Nanobody edits against a bacterial DUF2190 family protein

The target was a bacterial DUF2190 family protein, possibly a single domain of it, with the sequence: MAGDGQQFQASANINVSVFVKISGDNTVETAAADDGAIGIMHESAWDTPIPNANDTIAVPAGQSKRVYQATESCEVIVGAGGLAADDAVKPDANGHGVACVQGEVFSAICTQGAPVGGRAKVLVSAGTMA

The starting nanobody, numbered sequentially along its chain, was: EVQLVESGGGVVQPGGSLRLSCAASGSTESFIVMAWYRQAPGKQRELVALIANSGKIYSADSVKGRFTISRVNAKDTVYLQMNSLRPEDTALYYCYMLQREYDDDFHYWGQGTLVTVSS

The predicted pose of the binder on its target:
């Protein structure tokens, strides 16, 4: 299984539970809107949790952390529009999960939905929305 | 406890067809995802086709129009009908099923069935 338990170095600070993409050799950054992501950043906070929860950093720049990759289940922070079970999911501008429309690349499949700002459960899996 | 039993692989000429099947045993719960993945030598395992509990289907672009995934929930079984096979479809094909119990996800994999497309 590709990426089973693999850690990646962060090229910039990365929040918990956002989509990430390759930014260099064994290096990731937060995925941008409509990017094809390789996975989702781990949900655990680095060392000291951010008190107000808006910017809970999973890994600071230069450090490494586990990324959930294809065939793994995890949570993703839900962006505008919410997510429902069985939605194909892509990153938004902040790496949060939003539903795909026809013809778009997805990087996860939602298995348990959540409203905007919540945490949806997803299966990391890449493909194109039919 | 849960075991996935795959069958249907083999050697076939380009343009040929195969049907893969995979049945789960030992489960008392429904599976929320059933899928087929494949891995060619030296390559990463990739999604071929996935069928969600709702019946929604997602397929790799490389197999659209040629491969069809289906499931029979009463038998906990998933199928992959592969038509118009090409040499680049040669790979070890893995059945995958995802089951959710209480908030835990359980990932099940078959042992793999080899598909070889060659003249």
């Amino acid at each position: 299984m590709a990426g089973d338990g693999q850690q990646f170095q962060a090229s910039a600070n990365i929040n918990v539970s956002v989509f990430v993409k390759i930014s260099g050799d064994n290096t990731v950054e937060t995925a941008a809107a409509d990017d094809g992501a390789i996975g989702i950043m781990h949900e655990s906070a680095w060392d000291t949790p951010i008190p107000n929860a808006n910017d809970t950093i999973a890994v600071p720049a230069g450090q490494s952390k586990r990324v959930y990759q294809a065939t793994e289940s995890c949570e993703v922070i839900v962006g505008a529009g919410g997510l429902a079970a069985d939605d194909a999911v892509k990153p938004d501008a902040n790496g949060h999960g939003v539903a795909c429309v026809q013809g778009e690349v997805f990087s996860a499949i939602c298995t348990q939905g959540a409203p905007v700002g919540g945490r949806a459960k997803v299966l990391v899996s890449a493909g194109t929305m039919a | 406890e849960v075991q996935l039993v795959e069958s249907g692989g083999g050697v076939v000429q380009p343009g040929g067809s195969l049907r893969l099947s995979c049945a789960a045993s030992g489960s008392t719960e429904s599976f929320i995802v059933m899928a087929w993945y494949r891995q060619a030598p030296g390559k990463q395992r990739e999604l071929v086709a996935l069928i969600a509990n709702s019946g929604k289907i997602y397929s790799a672009d490389s197999v659209k129009g040629r491969f069809t995934i289906s499931r029979v929930n009463a038998k906990d079984t998933v199928y992959l009908q592969m038509n118009s096979l090409r040499p680049e479809d040669t790979a070890l094909y893995y059945c995958y099923m995802l089951q959710r119990e209480y908030d835990d996800d359980f990932h099940y994999w078959g042992q793999g069935t080899l598909v070889t497309v060659s003249s």

All structures and effects described here came from computational prediction and may not reflect real binding.

The first mutant carried Tyr58Asp in the nanobody's CDR2. Tyr58 hydrogen-bonded to the backbone of target Asp86 and Ala88 and lay against Ala88, Phe106, Ile109 and Met129. The mutant ranked far worse than the starting design, which remained the working design. It could not be placed reliably on the target, so its contacts were unknown. Aspartate is probably too short and polar for this hydrophobic patch, and would bring a negative charge near target Asp86.

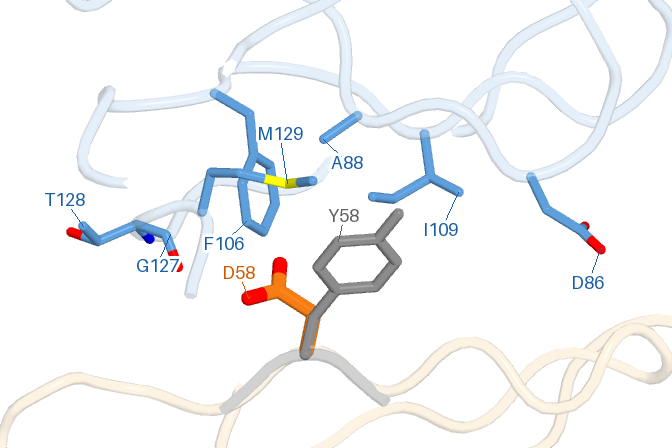
Tyr58Asp laid onto the earlier pose, with the old side chain gray, the new one orange and target residues, including Asp86, Ala88, Phe106 and Ile109, blue. Throughout, dashed lines are the polar contacts of just the one model drawn; only those that persist from model to model count as bonds in the text.

Tyr58Thr was then combined with Tyr96Phe and Asp105Ser in CDR3. Besides the Tyr58 site, these edits involved Tyr96, which rested on target Leu123, and Asp105, which hydrogen-bonded to target Ser73. The modelled interaction became much weaker and the edits were dropped. No dependable binding mode emerged. Threonine keeps a hydroxyl but lacks tyrosine's reach, a plausible cause that could not be separated from the other two edits.

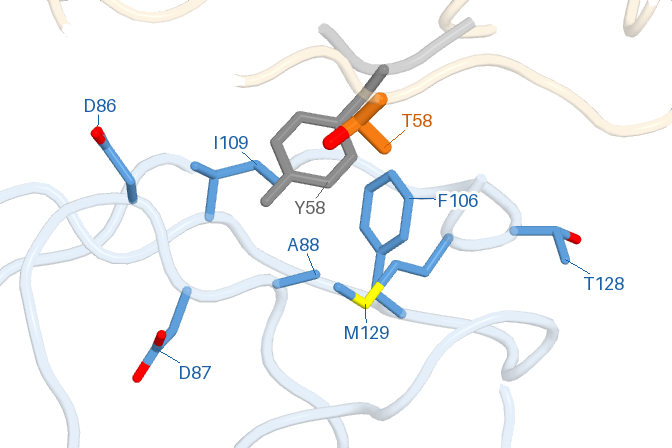
Tyr58Thr with target Asp86, Ala88, Phe106, Ile109 and Met129.

Tyr58Trp, made alone, put a larger aromatic ring where the tyrosine met target Asp86, Ala88 and the neighbouring hydrophobic residues. It was predicted to be very harmful and was not kept. The nanobody's position became uncertain. Aromatic character was apparently not enough: tryptophan is wider and cannot put a hydrogen-bonding group where tyrosine holds its hydroxyl.

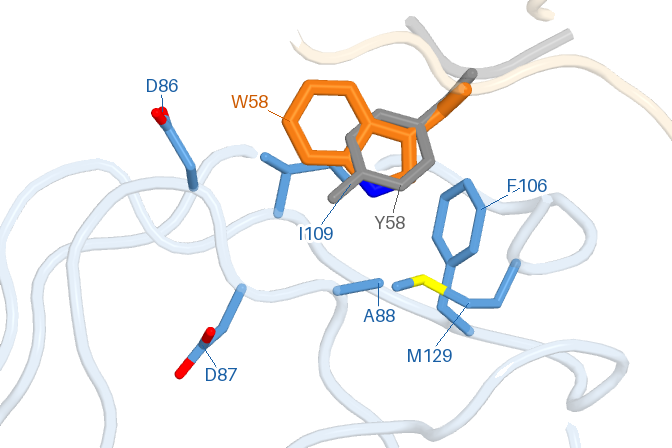
Tyr58Trp beside target Asp86, Ala88, Phe106 and Ile109.

Ser54Asn changed a CDR2 residue that hydrogen-bonded to target Asp86 through both its backbone and its side chain. This mutant ranked far below the working design and was set aside. It gave no trustworthy complex. Asparagine can also donate hydrogen bonds, but its longer side chain may not fit the close spacing that suited serine.

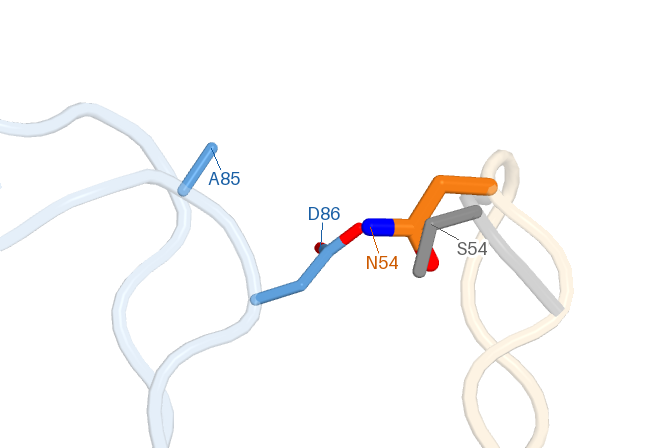
Ser54Asn laid onto the earlier pose, next to target Ala85 and Asp86.

Asp103Gly removed a CDR3 side chain that formed a salt bridge with target Lys121, a residue also hydrogen-bonded by the backbone of Asp103. The modelled interaction got stronger, and the mutant became the working design. Gly103 kept the backbone bond, while the salt bridge disappeared, as did the backbone bond from nanobody Ser54 to target Asp86. These contacts did not explain the gain. Glycine may have let the loop bend more comfortably, or removed crowding of negative charge beside nanobody Asp104 and Asp105.

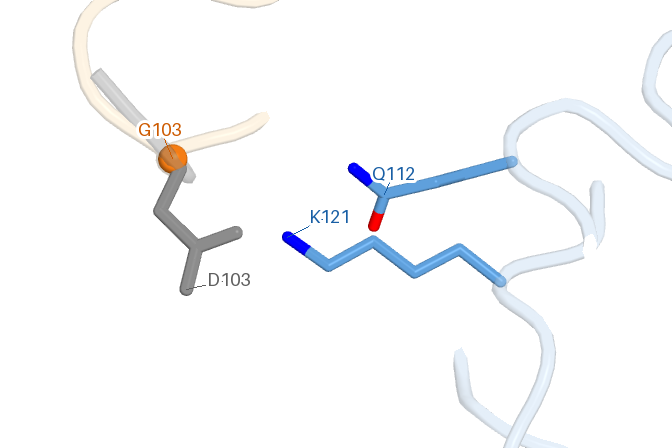
Asp103Gly with target Gln112 and Lys121.

The next mutant had an edit in each CDR: Val33Ile, Tyr58His and His107Phe. Val33 only grazed target Leu123, Tyr58 held its site at target Asp86 and Ala88, and His107 hydrogen-bonded to the backbone of target Thr71 and leaned on Glu72. The set was predicted to be strongly harmful and was discarded. The pose was too uncertain to read. Histidine is shorter than tyrosine and phenylalanine cannot make His107's side-chain hydrogen bond, though no single edit could be blamed.

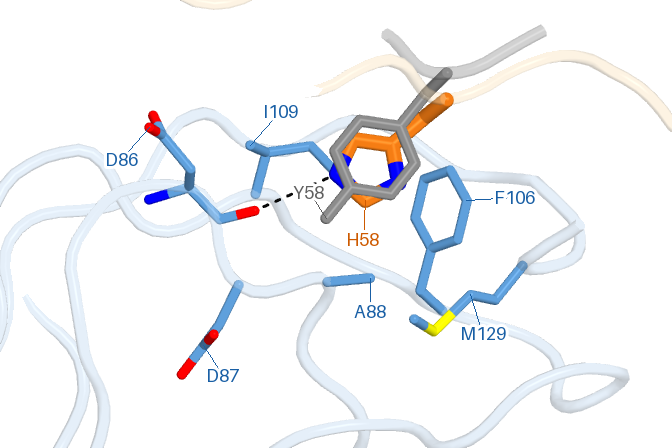
Tyr58His among target Asp86, Ala88, Phe106, Ile109 and Met129.

Arg100Lys exchanged one positive residue for another in CDR3. Arg100 hydrogen-bonded to both the backbone and side chain of target Thr111 and lay against Lys121, despite their like charges. The mutant ranked much worse, so arginine stayed. No reliable pose was found. Since the charge was unchanged, the likely requirement was arginine's longer reach and flat guanidinium group, which can donate hydrogen bonds in several directions.

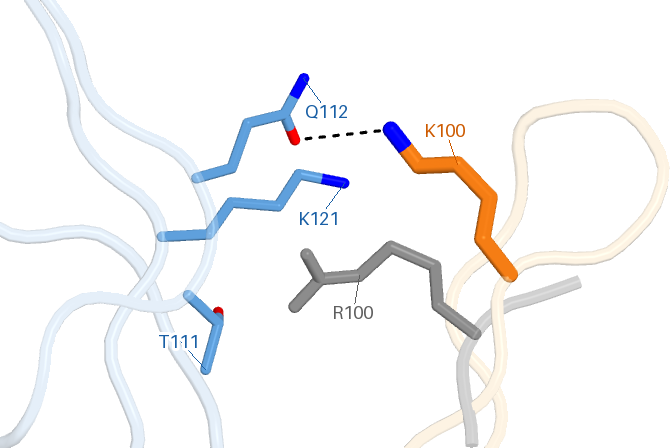
Arg100Lys near target Thr111, Gln112 and Lys121.

Ala52Leu enlarged a CDR2 residue that, in the working design, made only faint contact with target Asp86. The edit was predicted to be helpful and was carried forward. Leu52 settled against target Asp86 and Ile109, and nanobody Val33 came into firmer contact with target Leu123. Leucine probably filled space that alanine had left open, extending the hydrophobic cover over Ile109 alongside nanobody Tyr58.

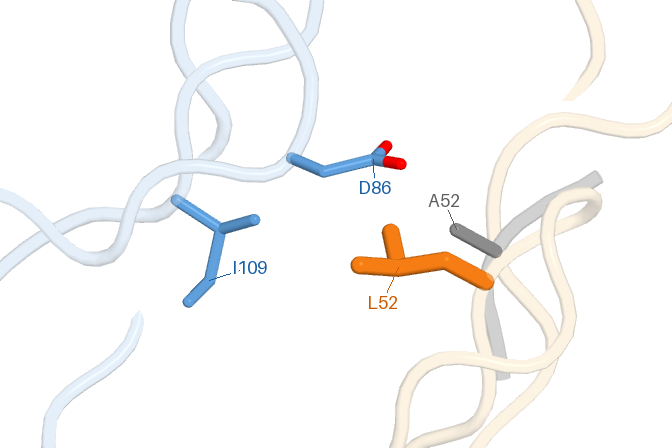
Ala52Leu with target Asp86 and Ile109.

Leu52Ile, Tyr96Met and Asp105Ser were tried together. Leu52 touched target Asp86 and Ile109, while Tyr96 and Asp105 had started out against target Leu123 and Ser73, respectively. A far weaker modelled interaction left the working design unchanged. The mutant had no well-defined position on the target. Isoleucine branches closer to the backbone than leucine and may have fitted poorly, but losing the Tyr96 ring or the Asp105 carboxylate could also have been responsible.

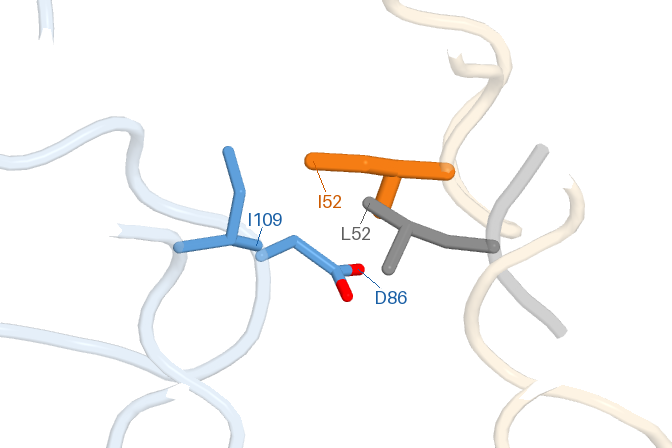
Leu52Ile with target Asp86 and Ile109.

Ser54Trp placed a bulky ring at the serine whose side chain still hydrogen-bonded to target Asp86. It ranked far worse and was rejected. The complex could not be modelled with confidence. As with asparagine, the likely trouble was a larger side chain where a small hydroxyl had sat close to the carboxylate.

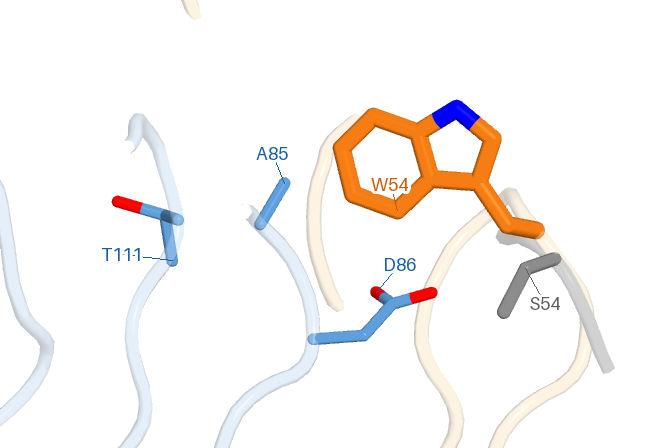
Ser54Trp beside target Ala85, Asp86 and Thr111.

Gln99Ser, Glu101Arg and Phe106Pro changed three residues of the nanobody's CDR3, none in steady contact with the target. This mutant ranked better and took over as the working design. The new residues also stayed clear of the target, but contacts shifted elsewhere. Nanobody Leu50 now met target Ile109, Tyr96 hydrogen-bonded to the backbone of target Thr71, and Leu98 rested on target Ser73. Meanwhile Asp105 lost its hold on Ser73, and Arg100 no longer pressed against target Lys121. The effect was probably indirect, perhaps through a reshaped or stiffer loop, and could not be assigned to any one edit.

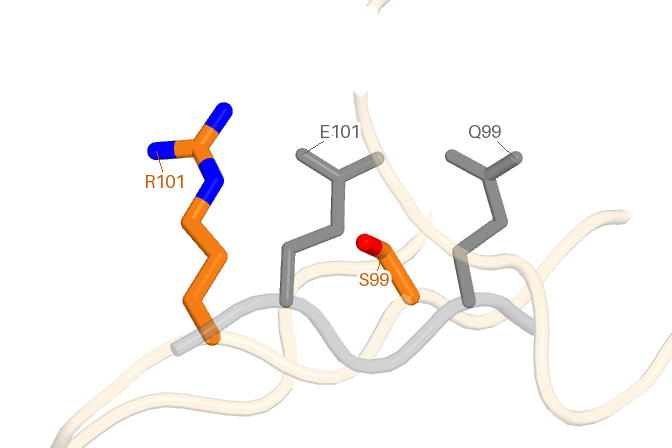
Gln99Ser and Glu101Arg, with no target residue close enough to be drawn.

Ser54Asn was tested again in this new background, where Ser54 retained its hydrogen bond to target Asp86. Once more the edit was predicted to be very harmful, and serine was kept. The pose was again unreliable. The repeat suggested a local need for serine's size and geometry that the edits adopted since had not relieved.

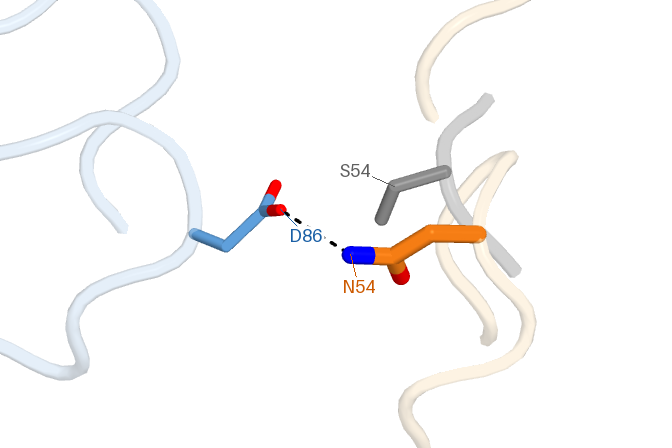
Ser54Asn next to target Asp86.

Another mutant combined Ile32Pro in CDR1, Ile57Val in CDR2 and Asp104Asn in CDR3. Ile32 lay against target Thr111, and the other two had no lasting contact with the target. The set was predicted to be harmless, ranking about level with the working design, and was not adopted. Pro32 just brushed Thr111, while Val57 and Asn104 made no steady contact. The packing of Ile32 therefore seemed to matter little, unless the other edits offset its loss.

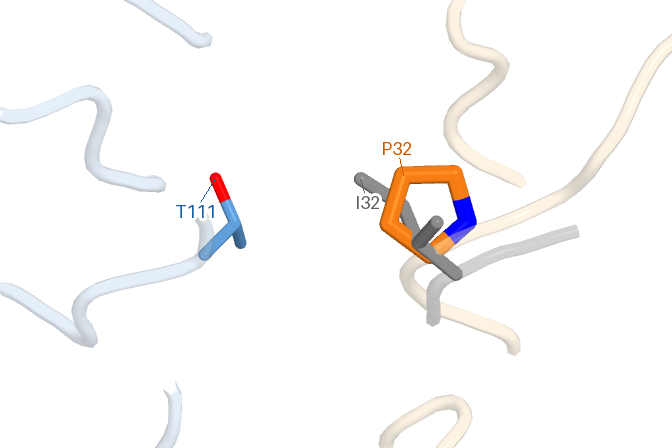
Ile32Pro with target Thr111.

Leu50Phe in CDR2 was joined by Tyr96Val and Leu98Lys in CDR3. Leu50 touched target Ile109, Tyr96 lay on target Thr71 and hydrogen-bonded to its backbone, and Leu98 touched target Ser73. The modelled interaction weakened sharply, and none of the edits was retained. No convincing pose remained. Phenylalanine may have crowded Ile109, valine has no side-chain group to replace tyrosine's hydrogen bond, and lysine may have put a charge in a sheltered spot. Their separate effects were unknown.

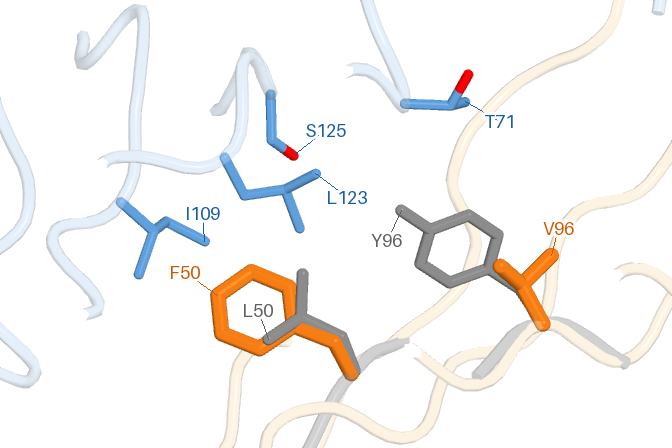
Leu50Phe and Tyr96Val laid onto the earlier pose, with target Thr71, Ile109, Leu123 and Ser125.

Leu50Arg, Lys56Arg and Tyr58Phe all fell in CDR2. Leu50 covered target Ile109, Lys56 lay against target Asp86, and Tyr58 bonded to the backbone of target Asp86 and Ala88 while touching Ala88, Phe106 and Ile109. The mutant ranked far behind the working design and was dropped. Its placement was uncertain. Phenylalanine lacks the hydroxyl that probably anchored Tyr58, but a charged arginine beside hydrophobic Ile109 was also a plausible cause, so the hydroxyl's role was not isolated.

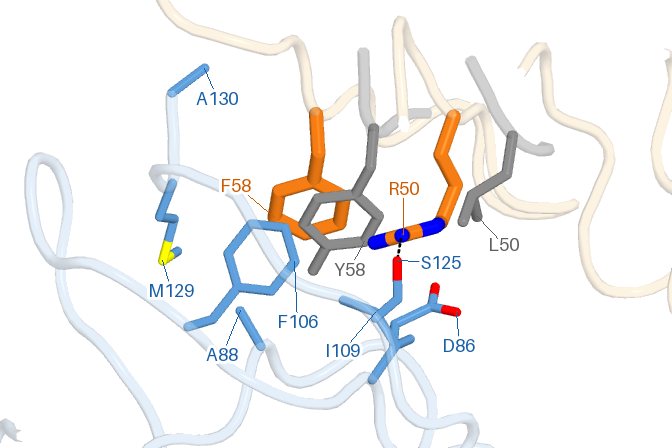
Tyr58Phe and Leu50Arg with target Asp86, Ala88, Phe106, Ile109 and Met129.

Lys56Ile, Tyr58Thr and Asp105Arg made up a further mutant. Lys56 and Tyr58 both contacted target Asp86, with Tyr58 also covering the hydrophobic patch, while Asp105 was only loosely near target Ser73 and Lys121. The combination was predicted to be severely harmful, and the working design stood. There was no credible pose to inspect. Losing Tyr58 may have been sufficient, although removing a positive charge near Asp86 and adding one near Lys121 could have contributed.

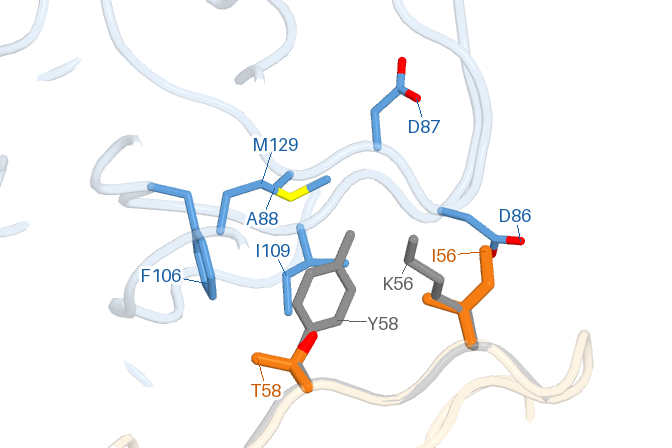
Tyr58Thr and Lys56Ile laid onto the earlier pose, with target Asp86, Ala88, Phe106 and Ile109.

The best design overall carried Ala52Leu, Gln99Ser, Glu101Arg, Asp103Gly and Phe106Pro. It ranked far better than the start and had a confidently predicted interface. Its sequence was: EVQLVESGGGVVQPGGSLRLSCAASGSTESFIVMAWYRQAPGKQRELVALILNSGKIYSADSVKGRFTISRVNAKDTVYLQMNSLRPEDTALYYCYMLSRRYGDDPHYWGQGTLVTVSS

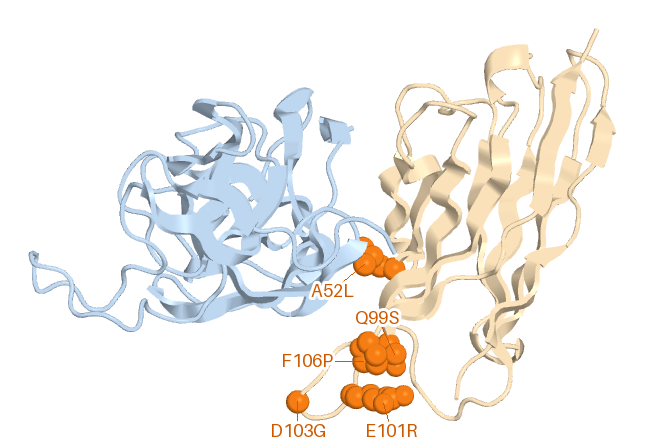
The final complex, with the target pale blue, the nanobody pale orange and the side chains that differ from the start shown as orange spheres.

Taken together, the predictions favored a binder that covered the target's strands with closely fitted side chains and precisely placed hydrogen bonds. Single edits pointed most clearly to nanobody Tyr58, bonding to the backbone of target Asp86 and Ala88 while covering Phe106 and Ile109; to the small hydroxyl of Ser54 at target Asp86; and to the guanidinium of Arg100 at target Thr111. Leucine was preferred over alanine at nanobody position 52, against target Ile109. Nanobody Leu50 on Ile109, Tyr96 on target Thr71 and Leu98 on target Ser73 also belonged to the favored interface, though they were only edited in groups.

The predictions disfavored replacing Tyr58, enlarging Ser54 and even swapping Arg100 for lysine. The salt bridge to target Lys121 was dispensable, with glycine preferred at nanobody position 103. The room for predicted improvement lay at a loosely filled spot near target Ile109 and in CDR3 side chains that did not anchor the interface.